Small ribosomal subunit protein bS6, from the Terrabacteria group, posed a problem of mixed chemistry. The site was a β-sheet with exposed methionine, isoleucine and aromatic side chains, bordered by lysines and arginines. A binder had to cover the greasy surface while leaving the charged rim either solvated or paired.

The target sequence was: MRQYELMCILNPDLEESRIDEIVNRFQEIVRNNGGEVQGVDKWGKKRLAYPIKRFHDGYYVVMNFTGNNELLKELDRIAKITEENLRHIIVRRD

The starting design, an 89-residue minibinder, was: GRSEEEVERIKEYVYRLSLSEARKALPSDEKLAEKLAEFIPQAFGAYLDGKKIEDASPEEIKSAMEKALAYLKNILKGAEDEEDLYINQ

A model of the two together, with the target as the first chain:
Amino acid sequence: MRQYELMCILNPDLEESRIDEIVNRFQEIVRNNGGEVQGVDKWGKKRLAYPIKRFHDGYYVVMNFTGNNELLKELDRIAKITEENLRHIIVRRD
Amino acid sequence: GRSEEEVERIKEYVYRLSLSEARKALPSDEKLAEKLAEFIPQAFGAYLDGKKIEDASPEEIKSAMEKALAYLKNILKGAEDEEDLYINQ
């Protein structure tokens, strides 16, 4: 088990409840695949350096967690099919 | 505030520096290196804490660049095994 970070940029126009649903789903993937969520930091709406899908802002969320490569593959897969997720990166932190 | 041309130069610098560093660290995966280089400007933007590039002070730009560069270096330090880095555009 290694330490990882997910940074994702969500559709800036989402209701807070929808953001929470998406973030909770990502947390569930971590827990259901043997990992542990260490923290979630909602940075909020920020101006994008470059527009994404014509959005000029994005809602940034950072999640720190423990896991392994199989967990990362599943988290990446779900993030890719989450329509409201504009961009994401999953990186090792340890 | 800054001219449009200066804003574009700042964004291009962040992108080109990120691409150069990513290519060195990920020589066998050009597409991943490009994706990383495209993402780092967005981290730079987030480190401006909601300010537009044209409105940020020189000190805020420098701080955001340093944070974005530190973030990039940390990613590349751990990304020697490409299995530990996932990016979606």
């Amino acid at each position: 088990m290694r330490q990882y970070e997910l940074m994702c940029i969500l559709n800036p126009d989402l209701e807070e409840s929808r953001i929470d649903e998406i973030v909770n789903r990502f947390q569930e993937i971590v827990r259901n695949n043997g990992g542990e969520v260490q923290g979630v930091d909602k940075w909020g709406k920020k101006r994008l350096a470059y527009p994404i899908k014509r959005f000029h802002d994005g809602y940034y969320v950072v999640m720190n967690f423990t896991g392994n490569n199989e967990l990362l593959k599943e988290l990446d897969r779900i993030a890719k099919i989450t329509e409201e997720n504009l961009r994401h990166i999953i990186v090792r932190r340890d | 505030g800054r001219s449009e041309e200066e804003v574009e130069r700042i964004k291009e610098y962040v992108y080109r520096l990120s691409l150069s560093e990513a290519r060195k660290a990920l020589p066998s995966d050009e597409k991943l290196a490009e994706k990383l280089a495209e993402f780092i400007p967005q981290a730079f933007g987030a480190y401006l804490d909601g300010k537009k590039i044209e409105d940020a002070s020189p000190e805020e730009i420098k701080s955001a660049m340093e944070k974005a560069l530190a973030y990039l270096k940390n990613i590349l330090k751990g990304a020697e095994d490409e299995e530990d880095l996932y990016i979606n555009q």

Every structure and binding outcome described here was computed rather than measured.

In the starting model, the binder's second and third helices lay against the sheet, and its short C-terminal strand paired with the target strand carrying His88 and Ile90. Each mutation was made in the binder and judged against the parent sequence, meaning the best design up to that point. A mutation was kept only if it improved the prediction.

The first mutant was Tyr86→Ile, in the binder's strand. The tyrosine had hydrogen-bonded to target Asn69, rested against Leu72, Lys73, Asp76 and Ile90, and paired its backbone with Ile90. Against the parent sequence, the mutant was predicted to be worse. Isoleucine only grazed target Ile89 and Ile90, and the backbone bond disappeared, along with some contacts elsewhere. A short, branched side chain probably could not reach across to the target's helix.

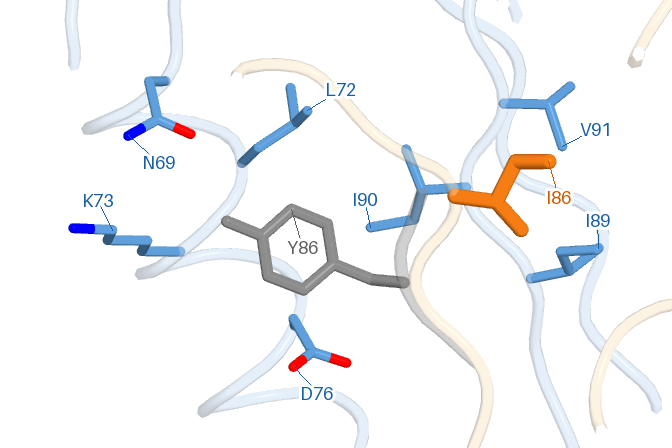
Tyr86→Ile near target Asn69, Leu72, Asp76 and Ile90, with the old side chain gray, the new one orange and target residues blue. Each close-up shows one of several predicted models, with close polar atoms joined by dashes; a bond that most other predictions lack is treated as absent in the text.

Ala46→Pro changed a second-helix residue that sat against target Trp43 and Tyr60. Predicted binding worsened sharply. No reliable bound arrangement emerged, plausibly because proline, lacking an amide hydrogen, disturbed the helix where it met the target.

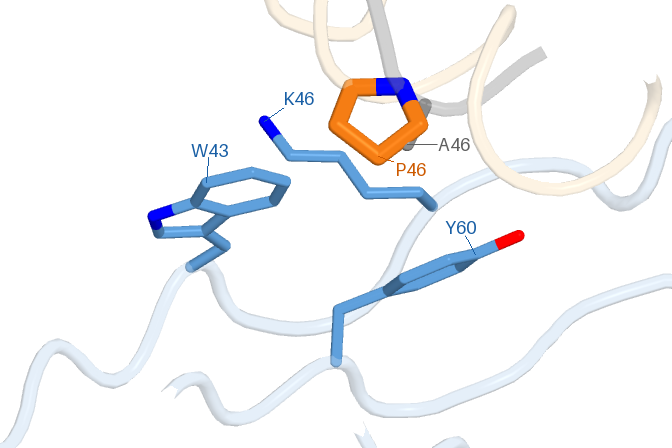
Ala46→Pro beside target Trp43, Lys46 and Tyr60.

Glu12→Met replaced a first-helix glutamate that only brushed target Tyr50. It left the design a weaker predicted binder. Methionine made the same marginal contact, so the interface offered no explanation.

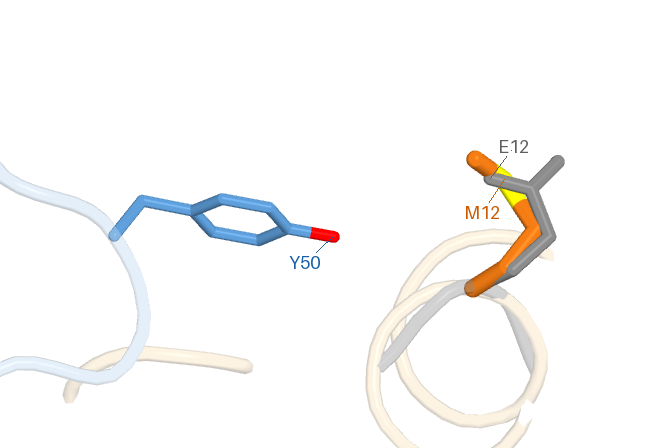
Glu12→Met and target Tyr50.

Phe39→Tyr added a hydroxyl to a second-helix ring nestled among target Met7, Arg87, His88 and Ile89. The prediction was far worse than for the parent sequence, and the mutant could not be placed with confidence. I suspect the hydroxyl lacked either room or a hydrogen-bonding partner in this largely nonpolar patch.

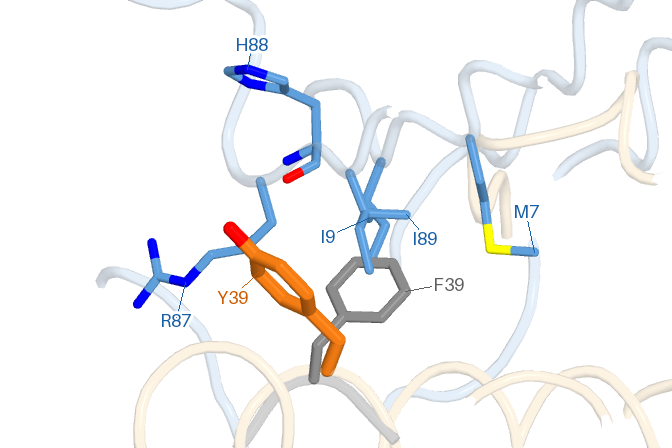
Phe39→Tyr laid onto the parent's pose, among target Met7, Ile9, Arg87, His88 and Ile89.

Tyr86→Leu again replaced the ring that spanned from target Ile90 to the helix bearing Asn69. Modelled binding worsened. Leucine kept the backbone bond to target Ile90 and touched Leu72 and Asp76, but lost Asn69 and Lys73. Hydrogen bonds from binder Tyr71, Glu83 and Asp84 also went. Apparently neither aliphatic replacement could match tyrosine's reach and polar tip.

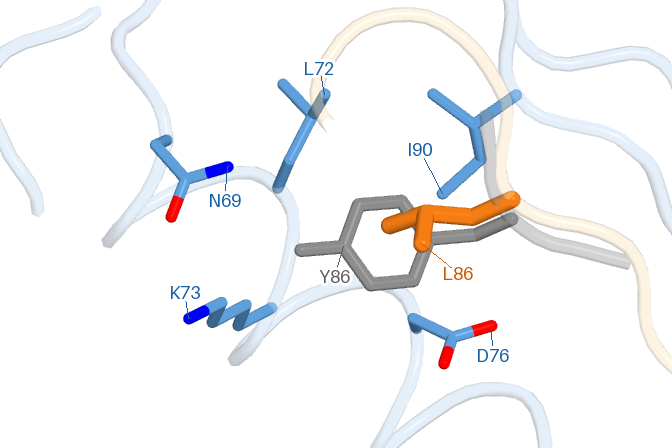
Tyr86→Leu with target Asn69, Leu72, Lys73, Asp76 and Ile90.

Asn74→Tyr altered a third-helix residue that scarcely reached target Arg93. It made the design a much weaker binder in the prediction, with no dependable pose. So slight an original contact did not explain the loss, though the ring may have been too bulky.

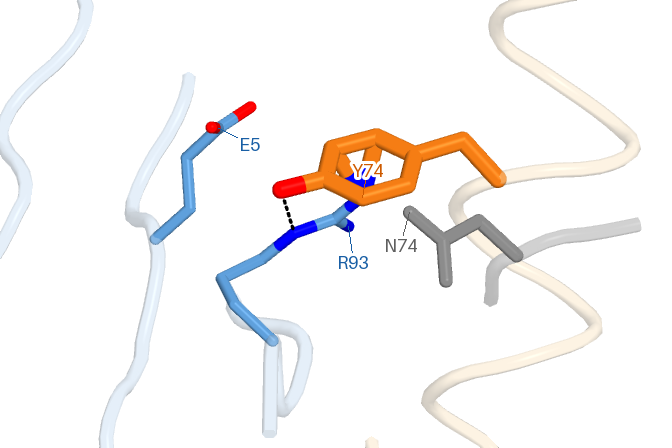
Asn74→Tyr near target Glu5 and Arg93.

Tyr71→Leu, also in the third helix, removed a ring that lay on target Met7 and hydrogen-bonded to Glu5. Compared with the parent sequence, the computed result was far worse. The binder's placement became uncertain, perhaps because leucine could not cover the methionine as a broad aromatic face did.

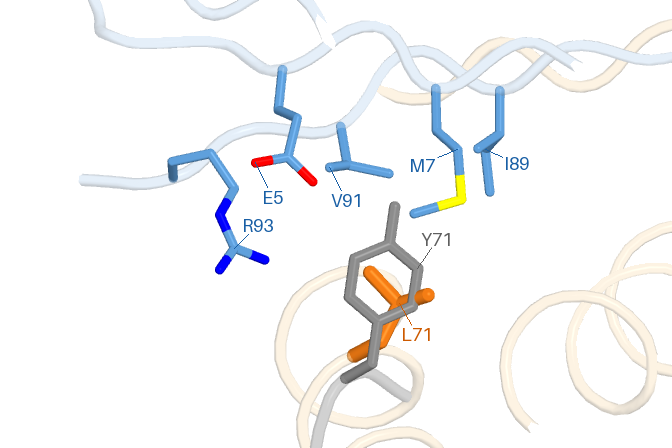
Tyr71→Leu with target Glu5, Met7, Ile89 and Val91.

Ala46→Trp put an indole where a methyl group had met target Trp43 and Tyr60. Predicted binding fell steeply, and no convincing complex formed in the model. The helix probably ran too close to the sheet to admit such a large side chain.

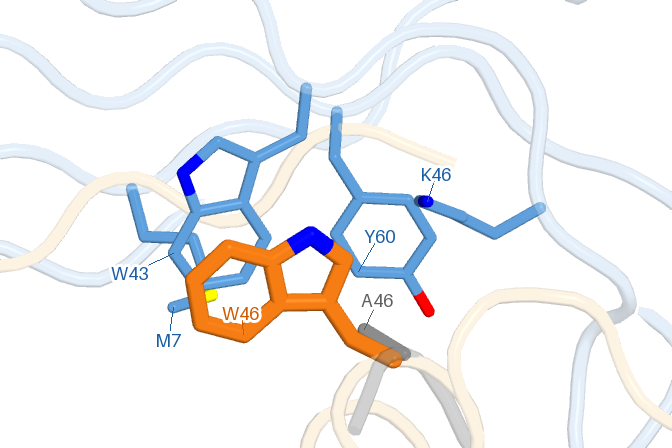
Ala46→Trp superimposed on the parent's pose, with target Met7, Trp43, Lys46 and Tyr60.

Asn88→Gly removed a side chain from the binder's strand, where asparagine had touched target Lys80 and His88 and paired its backbone with His88. This yielded a stronger predicted binder, which became the parent sequence. Glycine retained only the backbone bond. Lost contacts alone did not explain the gain, but the freer backbone may have let the strand settle more comfortably.

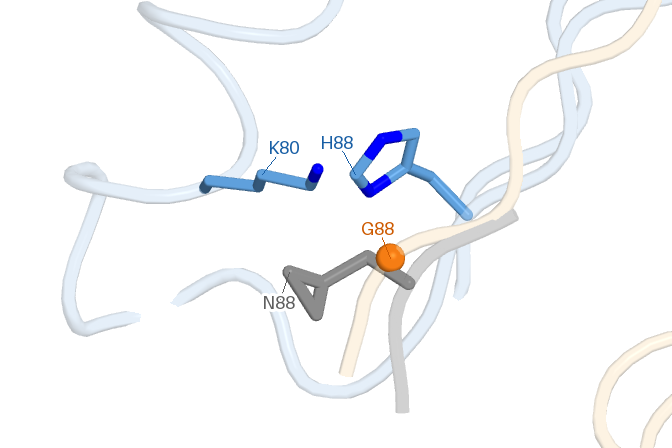
Asn88→Gly beside target Lys80 and His88.

Ile75→Trp, made with Gly88 in place, enlarged a third-helix residue resting on target Val91. The mutant was predicted to be far worse than its parent. It had no trustworthy pose, suggesting that the indole overfilled the space between helix and sheet.

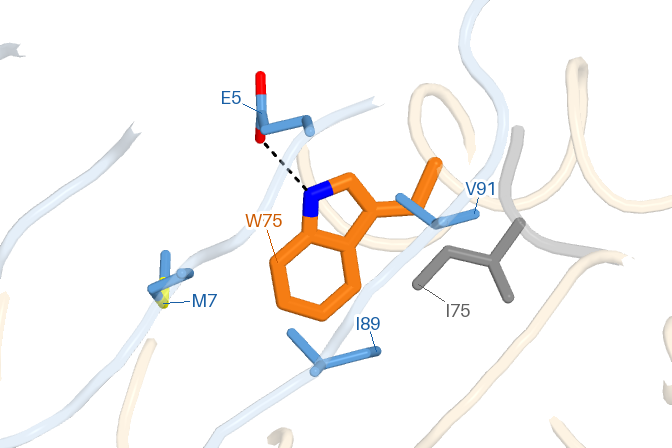
Ile75→Trp with target Glu5, Met7, Ile89 and Val91.

Pro41→Gly took away a second-helix ring that leaned on target Tyr50. Computed binding declined. Glycine only skimmed target Ala49 and Tyr50. Binder Ala46 gained a contact with target Lys46, but binder Phe39 and Lys52 lost theirs with target Ile9 and Arg47, respectively. Proline likely supplied both rigidity and a nonpolar surface for the tyrosine.

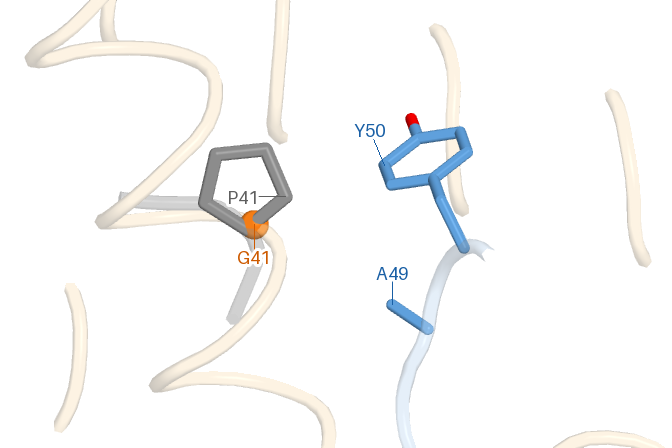
Pro41→Gly next to target Ala49 and Tyr50.

Ile75→Thr put a smaller, more polar residue in place of the isoleucine on target Val91. The result was a stronger predicted binder, and the parent sequence now carried both Thr75 and Gly88. Threonine still touched target Val91, as binder Leu85 now did too. The backbone of binder Asn74 hydrogen-bonded to target Arg93, and binder Ala46 reached target Lys46, although binder Tyr71 lost its bond to target Glu5. Less bulk may have allowed the helix to seat more closely.

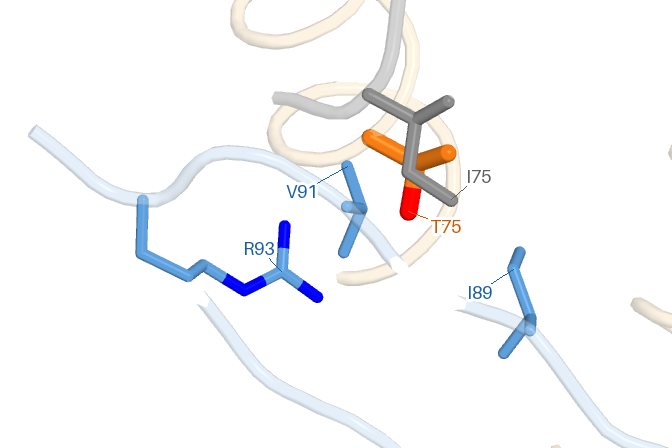
Ile75→Thr with target Ile89, Val91 and Arg93.

Tyr71→Arg exchanged the ring, still lying on target Met7, for a flexible cation. Relative to the parent sequence, the prediction was far worse, with no well-defined complex. Together with the leucine mutant, this suggested a need for aromatic packing, especially as the parent did without the hydrogen bond to target Glu5.

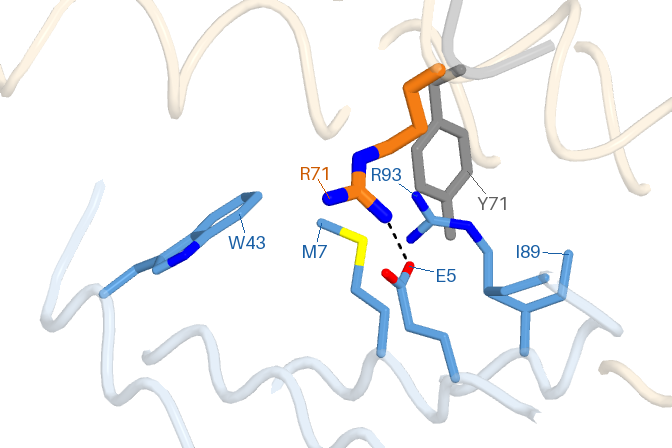
Tyr71→Arg among target Glu5, Met7, Trp43 and Ile89.

Phe39→Asp introduced a carboxylate where the ring contacted target Met7, Ile9, Arg87, His88 and Ile89. Modelled binding deteriorated greatly, and the pose was unresolved. Losing the ring and burying a charge among nonpolar residues presumably outweighed any attraction to the arginine.

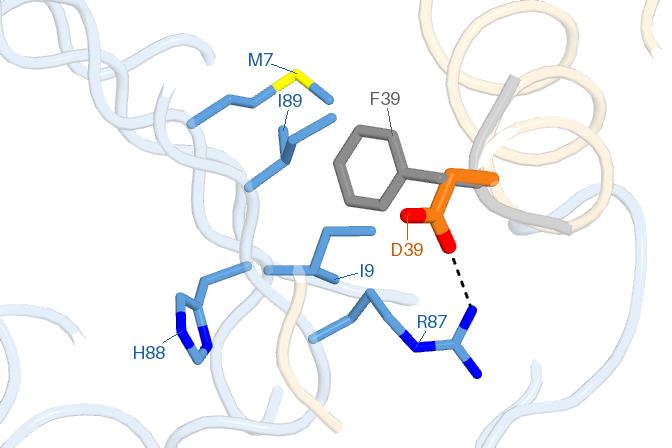
Phe39→Asp with target Met7, Ile9, Arg87, His88 and Ile89.

Ala46→Gly deleted the methyl group touching target Trp43, Lys46 and Tyr60. It left an about equally good predicted binder, so the parent sequence kept alanine. Glycine made only glancing contacts there, and binder Leu85 came away from target Val91. Given the proline and tryptophan results, a small residue and an intact helix seemed to matter more than the methyl's contacts.

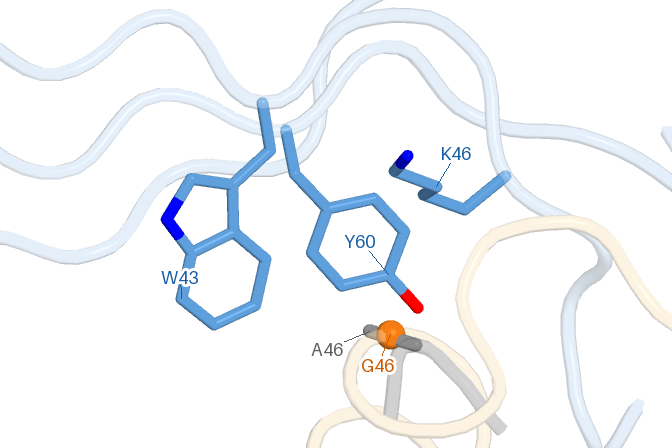
Ala46→Gly beside target Trp43, Lys46 and Tyr60.

Gln42→Asp shortened a second-helix residue that lay against target Ile9 and Leu48, hydrogen-bonded to the backbone of Ala49 and Tyr50, and bonded through its own backbone to Tyr60. The mutant was predicted to be far worse than the parent sequence. Aspartate kept the target Ile9 and Tyr60 contacts and formed a salt bridge with Arg87, which also gained hydrogen bonds from binder Glu38 and Gln89. However, the hold on the target's Leu48–Tyr50 loop vanished, and binder Phe39 and Ala46 lost some packing. The new charge pair apparently could not replace a longer amide able to donate hydrogen bonds to that loop.

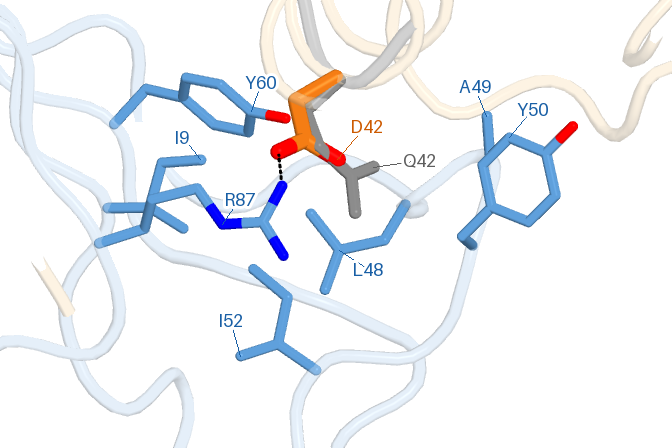
Gln42→Asp with target Ile9, Leu48, Ala49, Tyr50, Tyr60 and Arg87.

The best design overall combined Asn88→Gly with Ile75→Thr. It was predicted to be far better than the starting design, and its interface was modelled with confidence.

Its sequence was: GRSEEEVERIKEYVYRLSLSEARKALPSDEKLAEKLAEFIPQAFGAYLDGKKIEDASPEEIKSAMEKALAYLKNTLKGAEDEEDLYIGQ

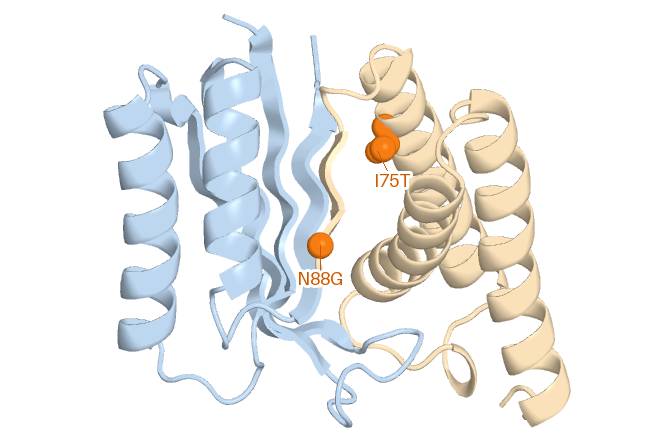
The whole final complex, with the target pale blue, the binder pale orange and the changes Ile75→Thr and Asn88→Gly marked by orange spheres.

The predictions favored an interface carried by three binder aromatics: Phe39 on the patch around target Met7 and Ile89, Tyr71 over target Met7, and Tyr86 spanning the target's strand and helix. At the target's Leu48–Tyr50 loop, they favored the long, neutral amide of binder Gln42 and the ring of binder Pro41. Elsewhere on the binder, small residues suited the close approaches: alanine or glycine at 46, threonine at 75, and glycine at 88 with the strand pairing preserved. They argued against bulk at binder positions 46, 74 and 75, proline at 46, methionine at 12, a hydroxyl or negative charge at 39, nonaromatic replacements at 71 and 86, and trading the loop hydrogen bonds for a salt bridge.